Researcher: The target is a DUF6176 family protein from an unclassified Halobaculum, possibly just one domain of it: MADVVSTRERVEPGCEDRLREWMAEVKRRESEAMETLAHEGMVAEAAFLDEQPEATYLMYYMEAEDLDEVYEAFRSSPYEIDREHAAVVDEVLADDQPDEQPELLCHAVNGGAVDERDGGFSPGGVESDGAGSDGVESSGAESRESEDGADDE

The starting binder is an 84-residue minibinder: SENSRMYRFLKKLDREDLLEFLSDMMEFAENMGDEEMYNDLLELYEEAEESEDLDETRKKVLEVIRKRGMRRFAMYYEAVWAQR

Co-folded model of the target and the binder:
Amino acid sequence: MADVVSTRERVEPGCEDRLREWMAEVKRRESEAMETLAHEGMVAEAAFLDEQPEATYLMYYMEAEDLDEVYEAFRSSPYEIDREHAAVVDEVLADDQPDEQPELLCHAVNGGAVDERDGGFSPGGVESDGAGSDGVESSGAESRESEDGADDE
Amino acid sequence: SENSRMYRFLKKLDREDLLEFLSDMMEFAENMGDEEMYNDLLELYEEAEESEDLDETRKKVLEVIRKRGMRRFAMYYEAVWAQR
């Protein structure tokens, strides 16, 4: 059973682009980032920038096999990217934070759908599974085939 | 501030739990190579071992968290604690 947690913390005004630049850097260093997730036993991690009229928030969703192991691994991490990430987060987050963090109400995982997805930093539109549903561009061809059928002529 | 979520969490820690938290912070500081932070935390650890009023020590720990880049570390520790 996975441990799931989310956080939501206010971003210091004017630091939004610094955070975007850092996350883009993490994506460019994907192989190093994926090594840290494997070392921690982190199943999935997502970061969101949530821009609201009153403030901008950095939100994390984290799913781990065992959150105690994630904590222990982070505490003793040998990876430079983890130290860099910590430094950026401390730079961009405001000192005043909400008193409460998000409460987990429900967590559901569709094992079949997850098994079909590539690991790593996959943007939408990556064609890792193209043979199944994407292989059918049939509407145009089948319409054309039916209308041009020799029997009609 | 004394009303912050992290301070309210620190108040839930008894002496042994606070000492454990400080020890974990020292390990993190050592891993970062930050000797100054490590020594500051060691002083707080020694204070916490003998203090009759831990609240003063908790406030100092909160300041270290805020000043020394310990927010992500503290977030992970609190998350683990909340699941126990």

Where does it sit?

Modeller: All structures and binding outcomes here are computed predictions, not measurements. The binder's helix 5 lies across target strand residues T7, Y60 and M62 and a target helix bearing L67, Y71, F74 and R75. Binder helix 2 meets that same helix, while helix 1 reaches an acidic target loop around D99 and E100.

Researcher: What does R71→K do, in binder helix 5?

Modeller: Predicted binding is improved. The arginine forms a salt bridge with target D95 and hydrogen bonds to the backbone of target L93 and A94. Lysine keeps the bridge and the L93 bond, trades A94 for the D90 backbone, and rests against L93. Binder G69 also gains a backbone hydrogen bond to target D90. The compact amine may fit this turn better. This mutant becomes the current lead.

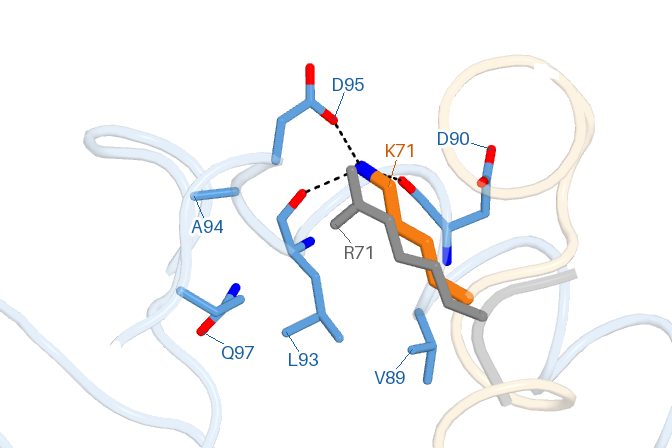
R71→K beside target D90, L93, A94 and D95, with the old side chain gray, the new one orange and target residues blue. Dashes in these pictures mark polar contacts in a single prediction; some don't hold up in repeat predictions, and the text doesn't count them.

Researcher: And F28→Y, in helix 2?

Modeller: Predicted affinity increases greatly. Both rings lie against target F74 and R75, and the hydroxyl has no identified partner, so local contacts don't explain the gain. Farther away, binder R5 gains hydrogen bonds to the backbone of target Q97 and D99, suggesting a small shift in seating. Y28 joins K71 in the current lead.

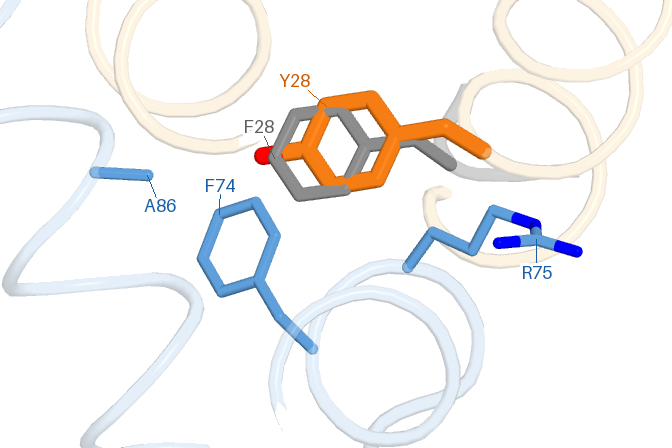
F28→Y near target F74, R75 and A86.

Researcher: What about G69→L in the loop before helix 5, with A79→F and Q83→R in that helix?

Modeller: That mutant comes out far behind in the prediction, and the model cannot place it reliably. In the current lead, G69 bonds through its backbone to target D90, A79 sits against target V5, and Q83 grazes target residues D3 to V5. Leucine might strain the loop or phenylalanine crowd the strand, but no edit can be singled out. None is kept.

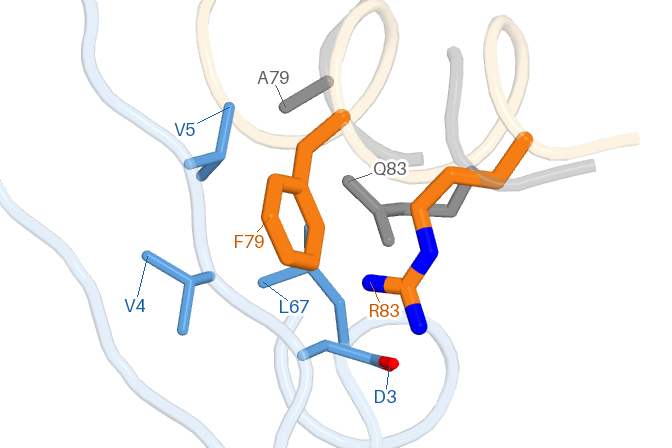
Q83→R and A79→F, laid onto the earlier design's pose, near target D3, V4, V5 and L67.

Researcher: How does F73→Y fare, in helix 5?

Modeller: It is predicted to destabilize the complex severely. Like phenylalanine, tyrosine nestles among target Y71, F74 and R75, and it adds a hydrogen bond to Y71. However, binder D24 loses its own bond to that tyrosine, and binder Y28 loses touch with target F74. The hydroxyl seems to disrupt an existing arrangement, so F73 stays.

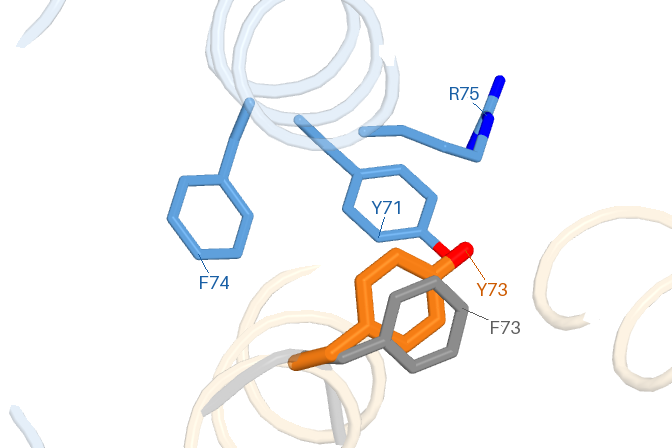
F73→Y among target Y71, F74 and R75.

Researcher: What happens with N31→S, in helix 2?

Modeller: Predicted binding is reduced. Asparagine touches target S76 and hydrogen bonds to the backbone of target S77. The shorter serine still touches S76 but bonds to the target's R75 backbone instead, and binder R5 loses its backbone bonds to the acidic loop. Asparagine's reach may suit this spot better, and it is retained.

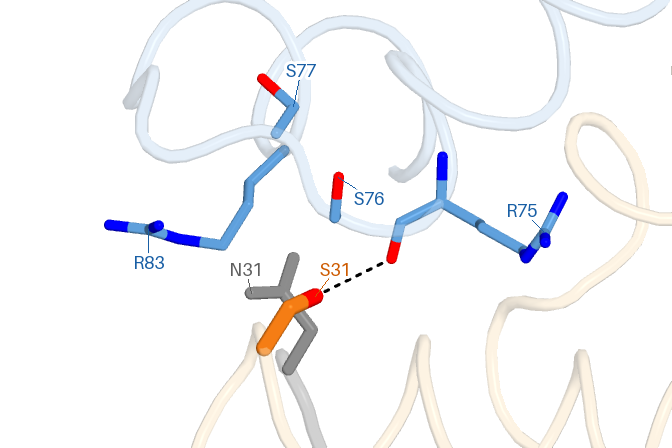
N31→S near target R75, S76 and S77.

Researcher: And R84→W, at the binder's C-terminus?

Modeller: Predicted affinity decreases. Arginine's salt bridge with target D68 gives way to a hydrogen bond and contact with the indole ring. Binder R5 again loses its bonds to target Q97 and D99. A large, greasy ring may be a poor match for this acidic edge, and the edit is dropped.

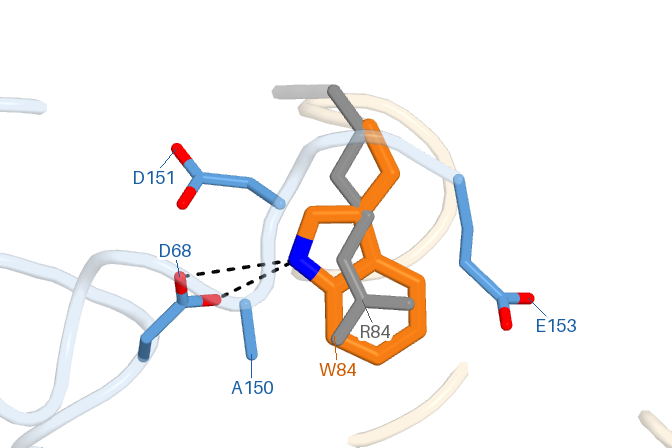
R84→W near target D68, A150, D151 and E153.

Researcher: What does D24→E do, in helix 2?

Modeller: It comes out far behind in the prediction. Aspartate both pairs with target R75 and hydrogen bonds to target Y71. Glutamate keeps the salt bridge but loses Y71 altogether. The charge is identical, so the extra methylene probably carries the carboxylate away from where it can serve both partners. D24 stays.

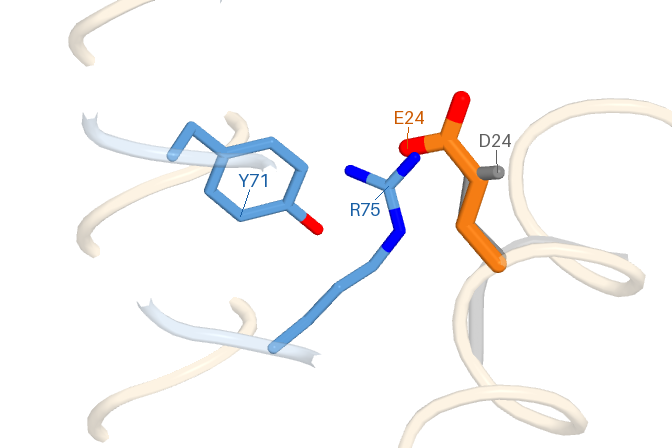
D24→E beside target Y71 and R75.

Researcher: What about F73→W, in helix 5?

Modeller: Predicted binding is sharply reduced. Tryptophan meets target Y71 and F74 but gives up phenylalanine's contact with R75. Binder G69 loses its bond to target D90, and binder Y76 comes away from target V70. The larger ring may push helix 5 out of position, and it is not adopted.

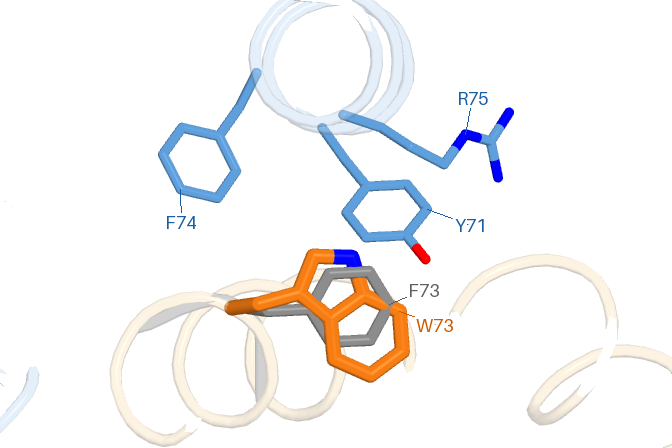
F73→W among target Y71, F74 and R75.

Researcher: And M75→Q, in the same helix?

Modeller: Predicted binding is essentially unchanged. Methionine lies over target T7, E9 and Y60. Glutamine leaves T7, stays against the other two and hydrogen bonds to E9. On this partly polar strand surface, the new bond may offset the lost packing. The current lead keeps methionine.

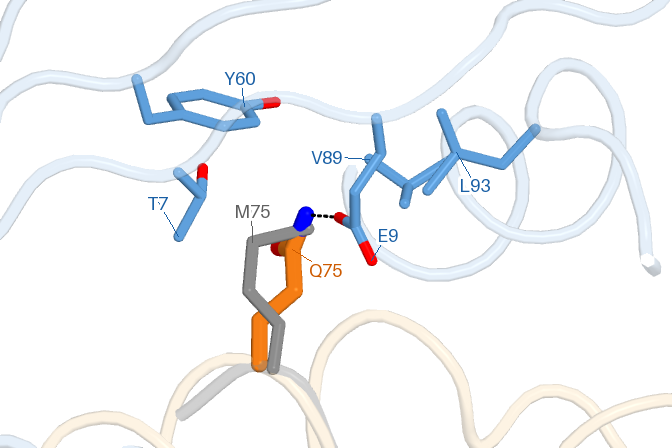
M75→Q near target T7, E9 and Y60.

Researcher: How about R5→K, in helix 1?

Modeller: This edit is predicted to destabilize the complex. Lysine preserves the salt bridge with target E9 and most contacts along the target's Q97 to Q101 loop, but loses the hydrogen bond to the D99 backbone. Binder E78 also ends up near the like-charged target E9. Arginine's broader guanidinium group probably serves strand and loop together better, so it stays.

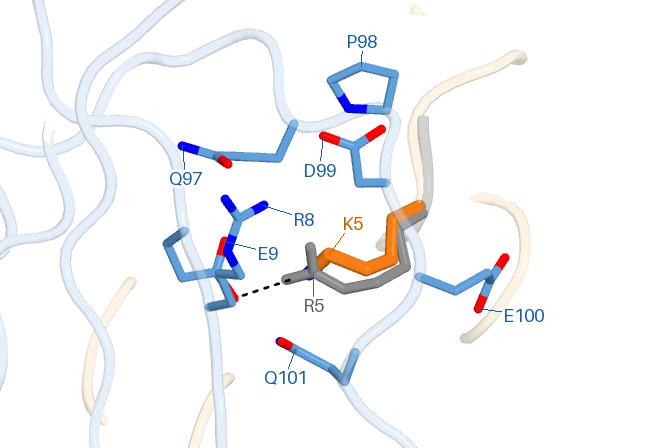
R5→K beside target E9, Q97, D99, E100 and Q101.

Researcher: What do S4→V near the N-terminus, E27→D in helix 2 and R72→M in helix 5 do together?

Modeller: Predicted affinity decreases. Valine loses serine's faint contact with target Q97. Aspartate only brushes target R75, where glutamate makes a salt bridge. Methionine preserves arginine's contacts with target F74, H85, A86 and V89 but cannot pair with target E45. Either lost charge pair could matter, though their effects can't be separated. All three edits are discarded.

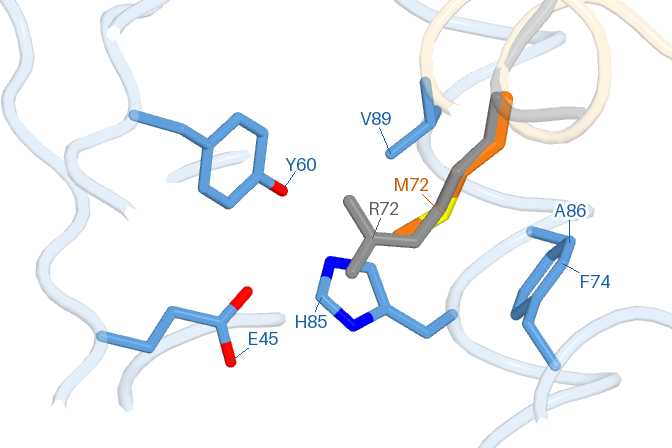
R72→M near target E45, F74, H85, A86 and V89.

Researcher: And R84→H, at the C-terminus?

Modeller: The mutant comes out about level in the prediction. Histidine replaces the salt bridge to target D68 with a hydrogen bond, and binder Q83 settles against target D3 and L67. Positive charge thus seems dispensable here, which suggests tryptophan's trouble is its bulk or greasiness. The current lead retains R84.

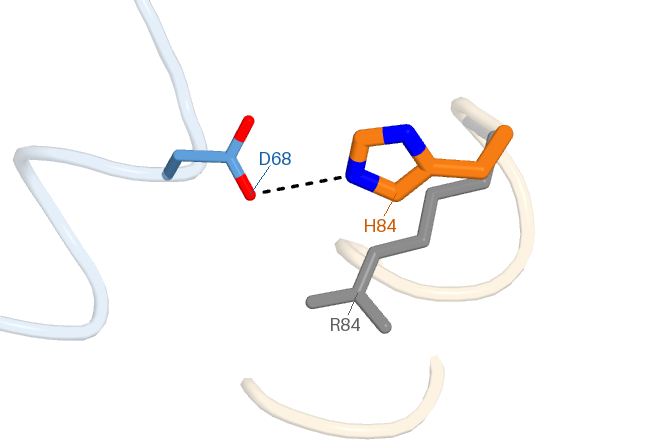
R84→H beside target D68.

Researcher: What about K71→R, Y76→L and W81→M, all in helix 5?

Modeller: There is no real change in predicted binding. Arginine keeps lysine's bridge to target D95 and adds one to D90. Leucine holds tyrosine's contacts with target M62 and F74 but not V70. Position 81 has no consistent target contact either way. Gains and losses may cancel, and the set is not carried forward.

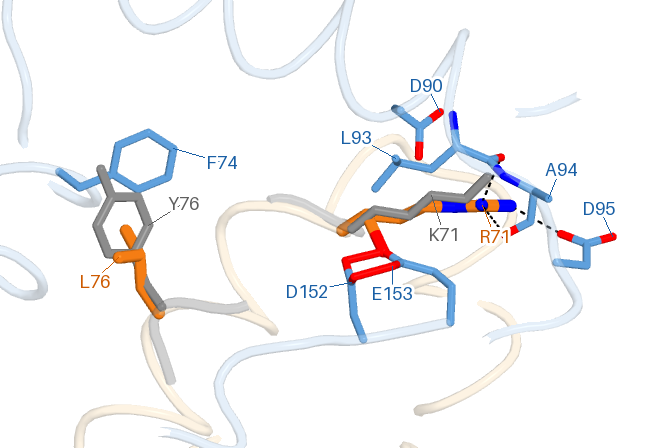
K71→R and Y76→L near target F74, D90, L93, A94 and D95.

Researcher: And R66→K in helix 4, with F73→L and Y76→L in helix 5?

Modeller: Together they are predicted to stabilize the complex. Lysine stays against target D95 without arginine's bond to its backbone. L73 keeps phenylalanine's contacts with target Y71, F74 and R75, while L76 touches target M62 and F74 but loses V70. With no new contacts to explain the gain, one possibility is that the smaller leucines let the helix sit more comfortably. The credit belongs to the set, which enters the current lead.

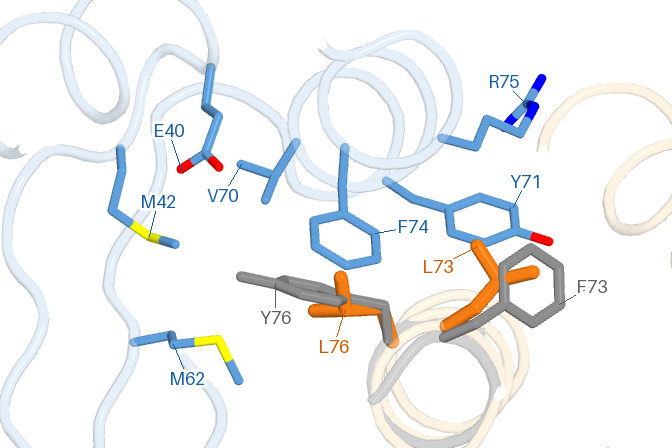
Y76→L and F73→L near target M62, V70, Y71, F74 and R75.

Researcher: What happens with F21→I in helix 2, I65→L in helix 4 and L73→M in helix 5?

Modeller: Predicted affinity decreases steeply. Position 21 only grazes target Y71 before and after, position 65 has no lasting target contact, and methionine meets the same target residues as L73. Binder R8 loses its salt bridge with target E100, but the contacts hardly account for so large a drop. The binder's internal packing may be disturbed. None of these edits is kept.

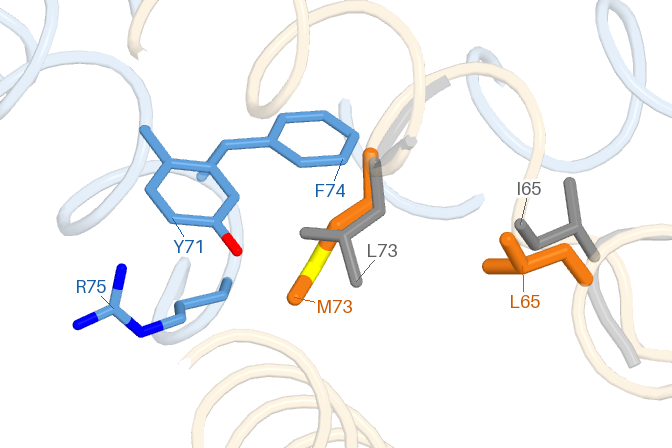
L73→M and I65→L, with target Y71, F74 and R75.

Researcher: And N31→F, in helix 2?

Modeller: It comes out behind in the prediction. The ring spreads over target S76, S77 and P78 but cannot make asparagine's hydrogen bond to the S77 backbone. Serine loses that same bond, so it plausibly counts for more than added surface. N31 remains.

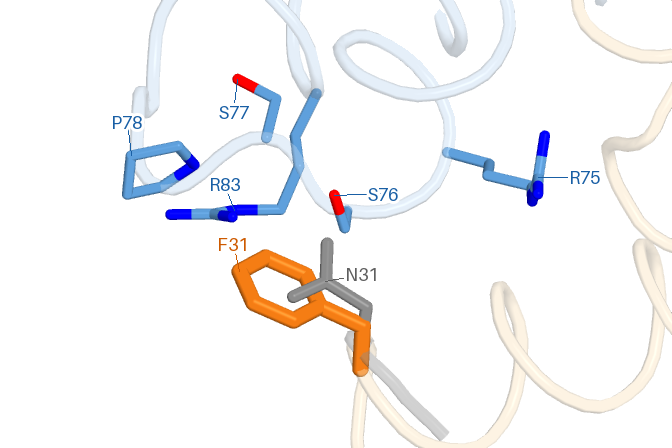
N31→F near target S76, S77 and P78.

Researcher: How do K66→E in helix 4, M70→L in the following loop and Q83→R in helix 5 fare?

Modeller: Predicted binding is reduced. Glutamate puts a negative charge beside target D95, where lysine offers a positive one. Position 70 only skims target D90 in either form. Arginine trades glutamine's bond to the target's V4 backbone for a salt bridge with target D3. Repulsion at D95 is a plausible cause, though it isn't isolated. The current lead stands.

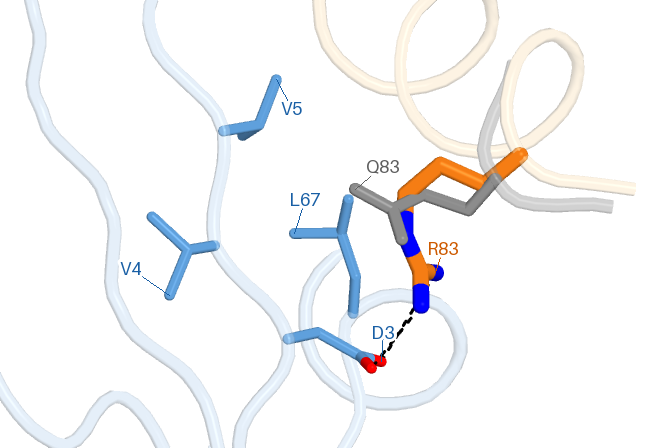
Q83→R near target D3, V4, V5 and L67.

Researcher: What does E27→W do, in helix 2?

Modeller: It is predicted to destabilize the complex greatly. Tryptophan lies against target R75, but glutamate's salt bridge is gone. Although aromatic rings can interact well with arginine, this one appears to need an opposite charge within reach, which also fits the mutant containing E27→D. E27 stays.

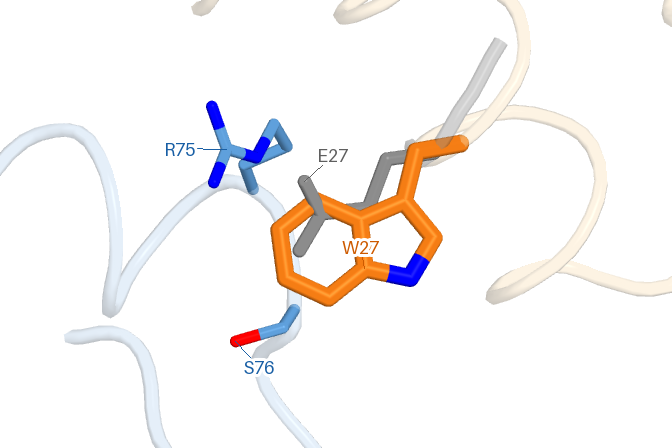
E27→W beside target R75 and S76.

Researcher: And Y77→F, in helix 5?

Modeller: Predicted binding is about the same. Either ring rests against target Y71, so the hydroxyl seems to contribute little. Tyrosine is retained.

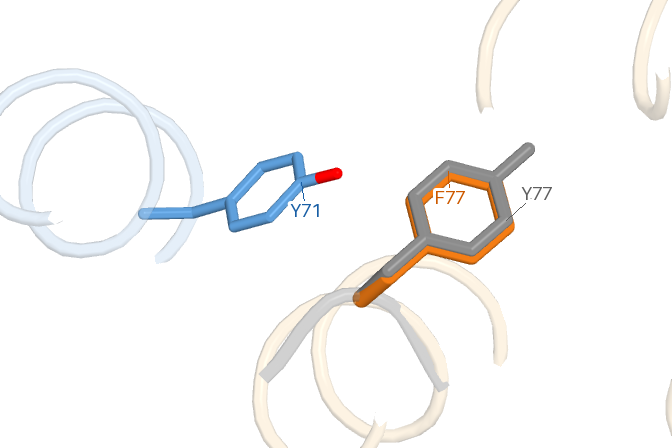
Y77→F beside target Y71.

Researcher: Which design is best overall?

Modeller: The one carrying F28→Y, R66→K, R71→K, F73→L and Y76→L. It comes out far ahead of the start in the prediction, with a confidently modelled interface. Its sequence is: SENSRMYRFLKKLDREDLLEFLSDMMEYAENMGDEEMYNDLLELYEEAEESEDLDETRKKVLEVIKKRGMKRLAMLYEAVWAQR

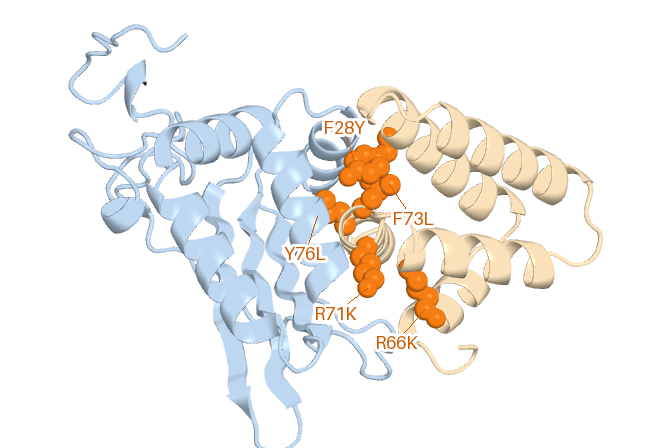
The whole final complex, with the target pale blue, the binder pale orange and side chains that differ from the start as orange spheres.

Researcher: So what does this target want from a binder?

Modeller: The predictions favor a snug hydrophobic centre on target M62, Y71 and F74, supplied by binder Y28, L73, L76 and an aromatic ring at 77, with V80 beside them on target L67. Around it they favor polar side chains of the right length: binder D24 to span target Y71 and R75, E27 to pair with target R75, and N31 to reach the target's S77 backbone.

The target's acidic patches are best met, in the predictions, by binder R5 at target E9 and the D99 loop, and binder K71 at target D95. Binder K66 and R72 probably help at target D95 and E45, though neither is changed alone. There is some latitude at binder 75 for glutamine and at 84 for histidine.

The predictions argue against tyrosine or tryptophan at binder 73, large rings at 27, 31 or 84, and, less certainly, an acid at 66 or added bulk at 69 and 79. Even swaps that preserve charge, such as D24→E and R5→K, reduce predicted binding, apparently because the side chain can no longer reach all its partners.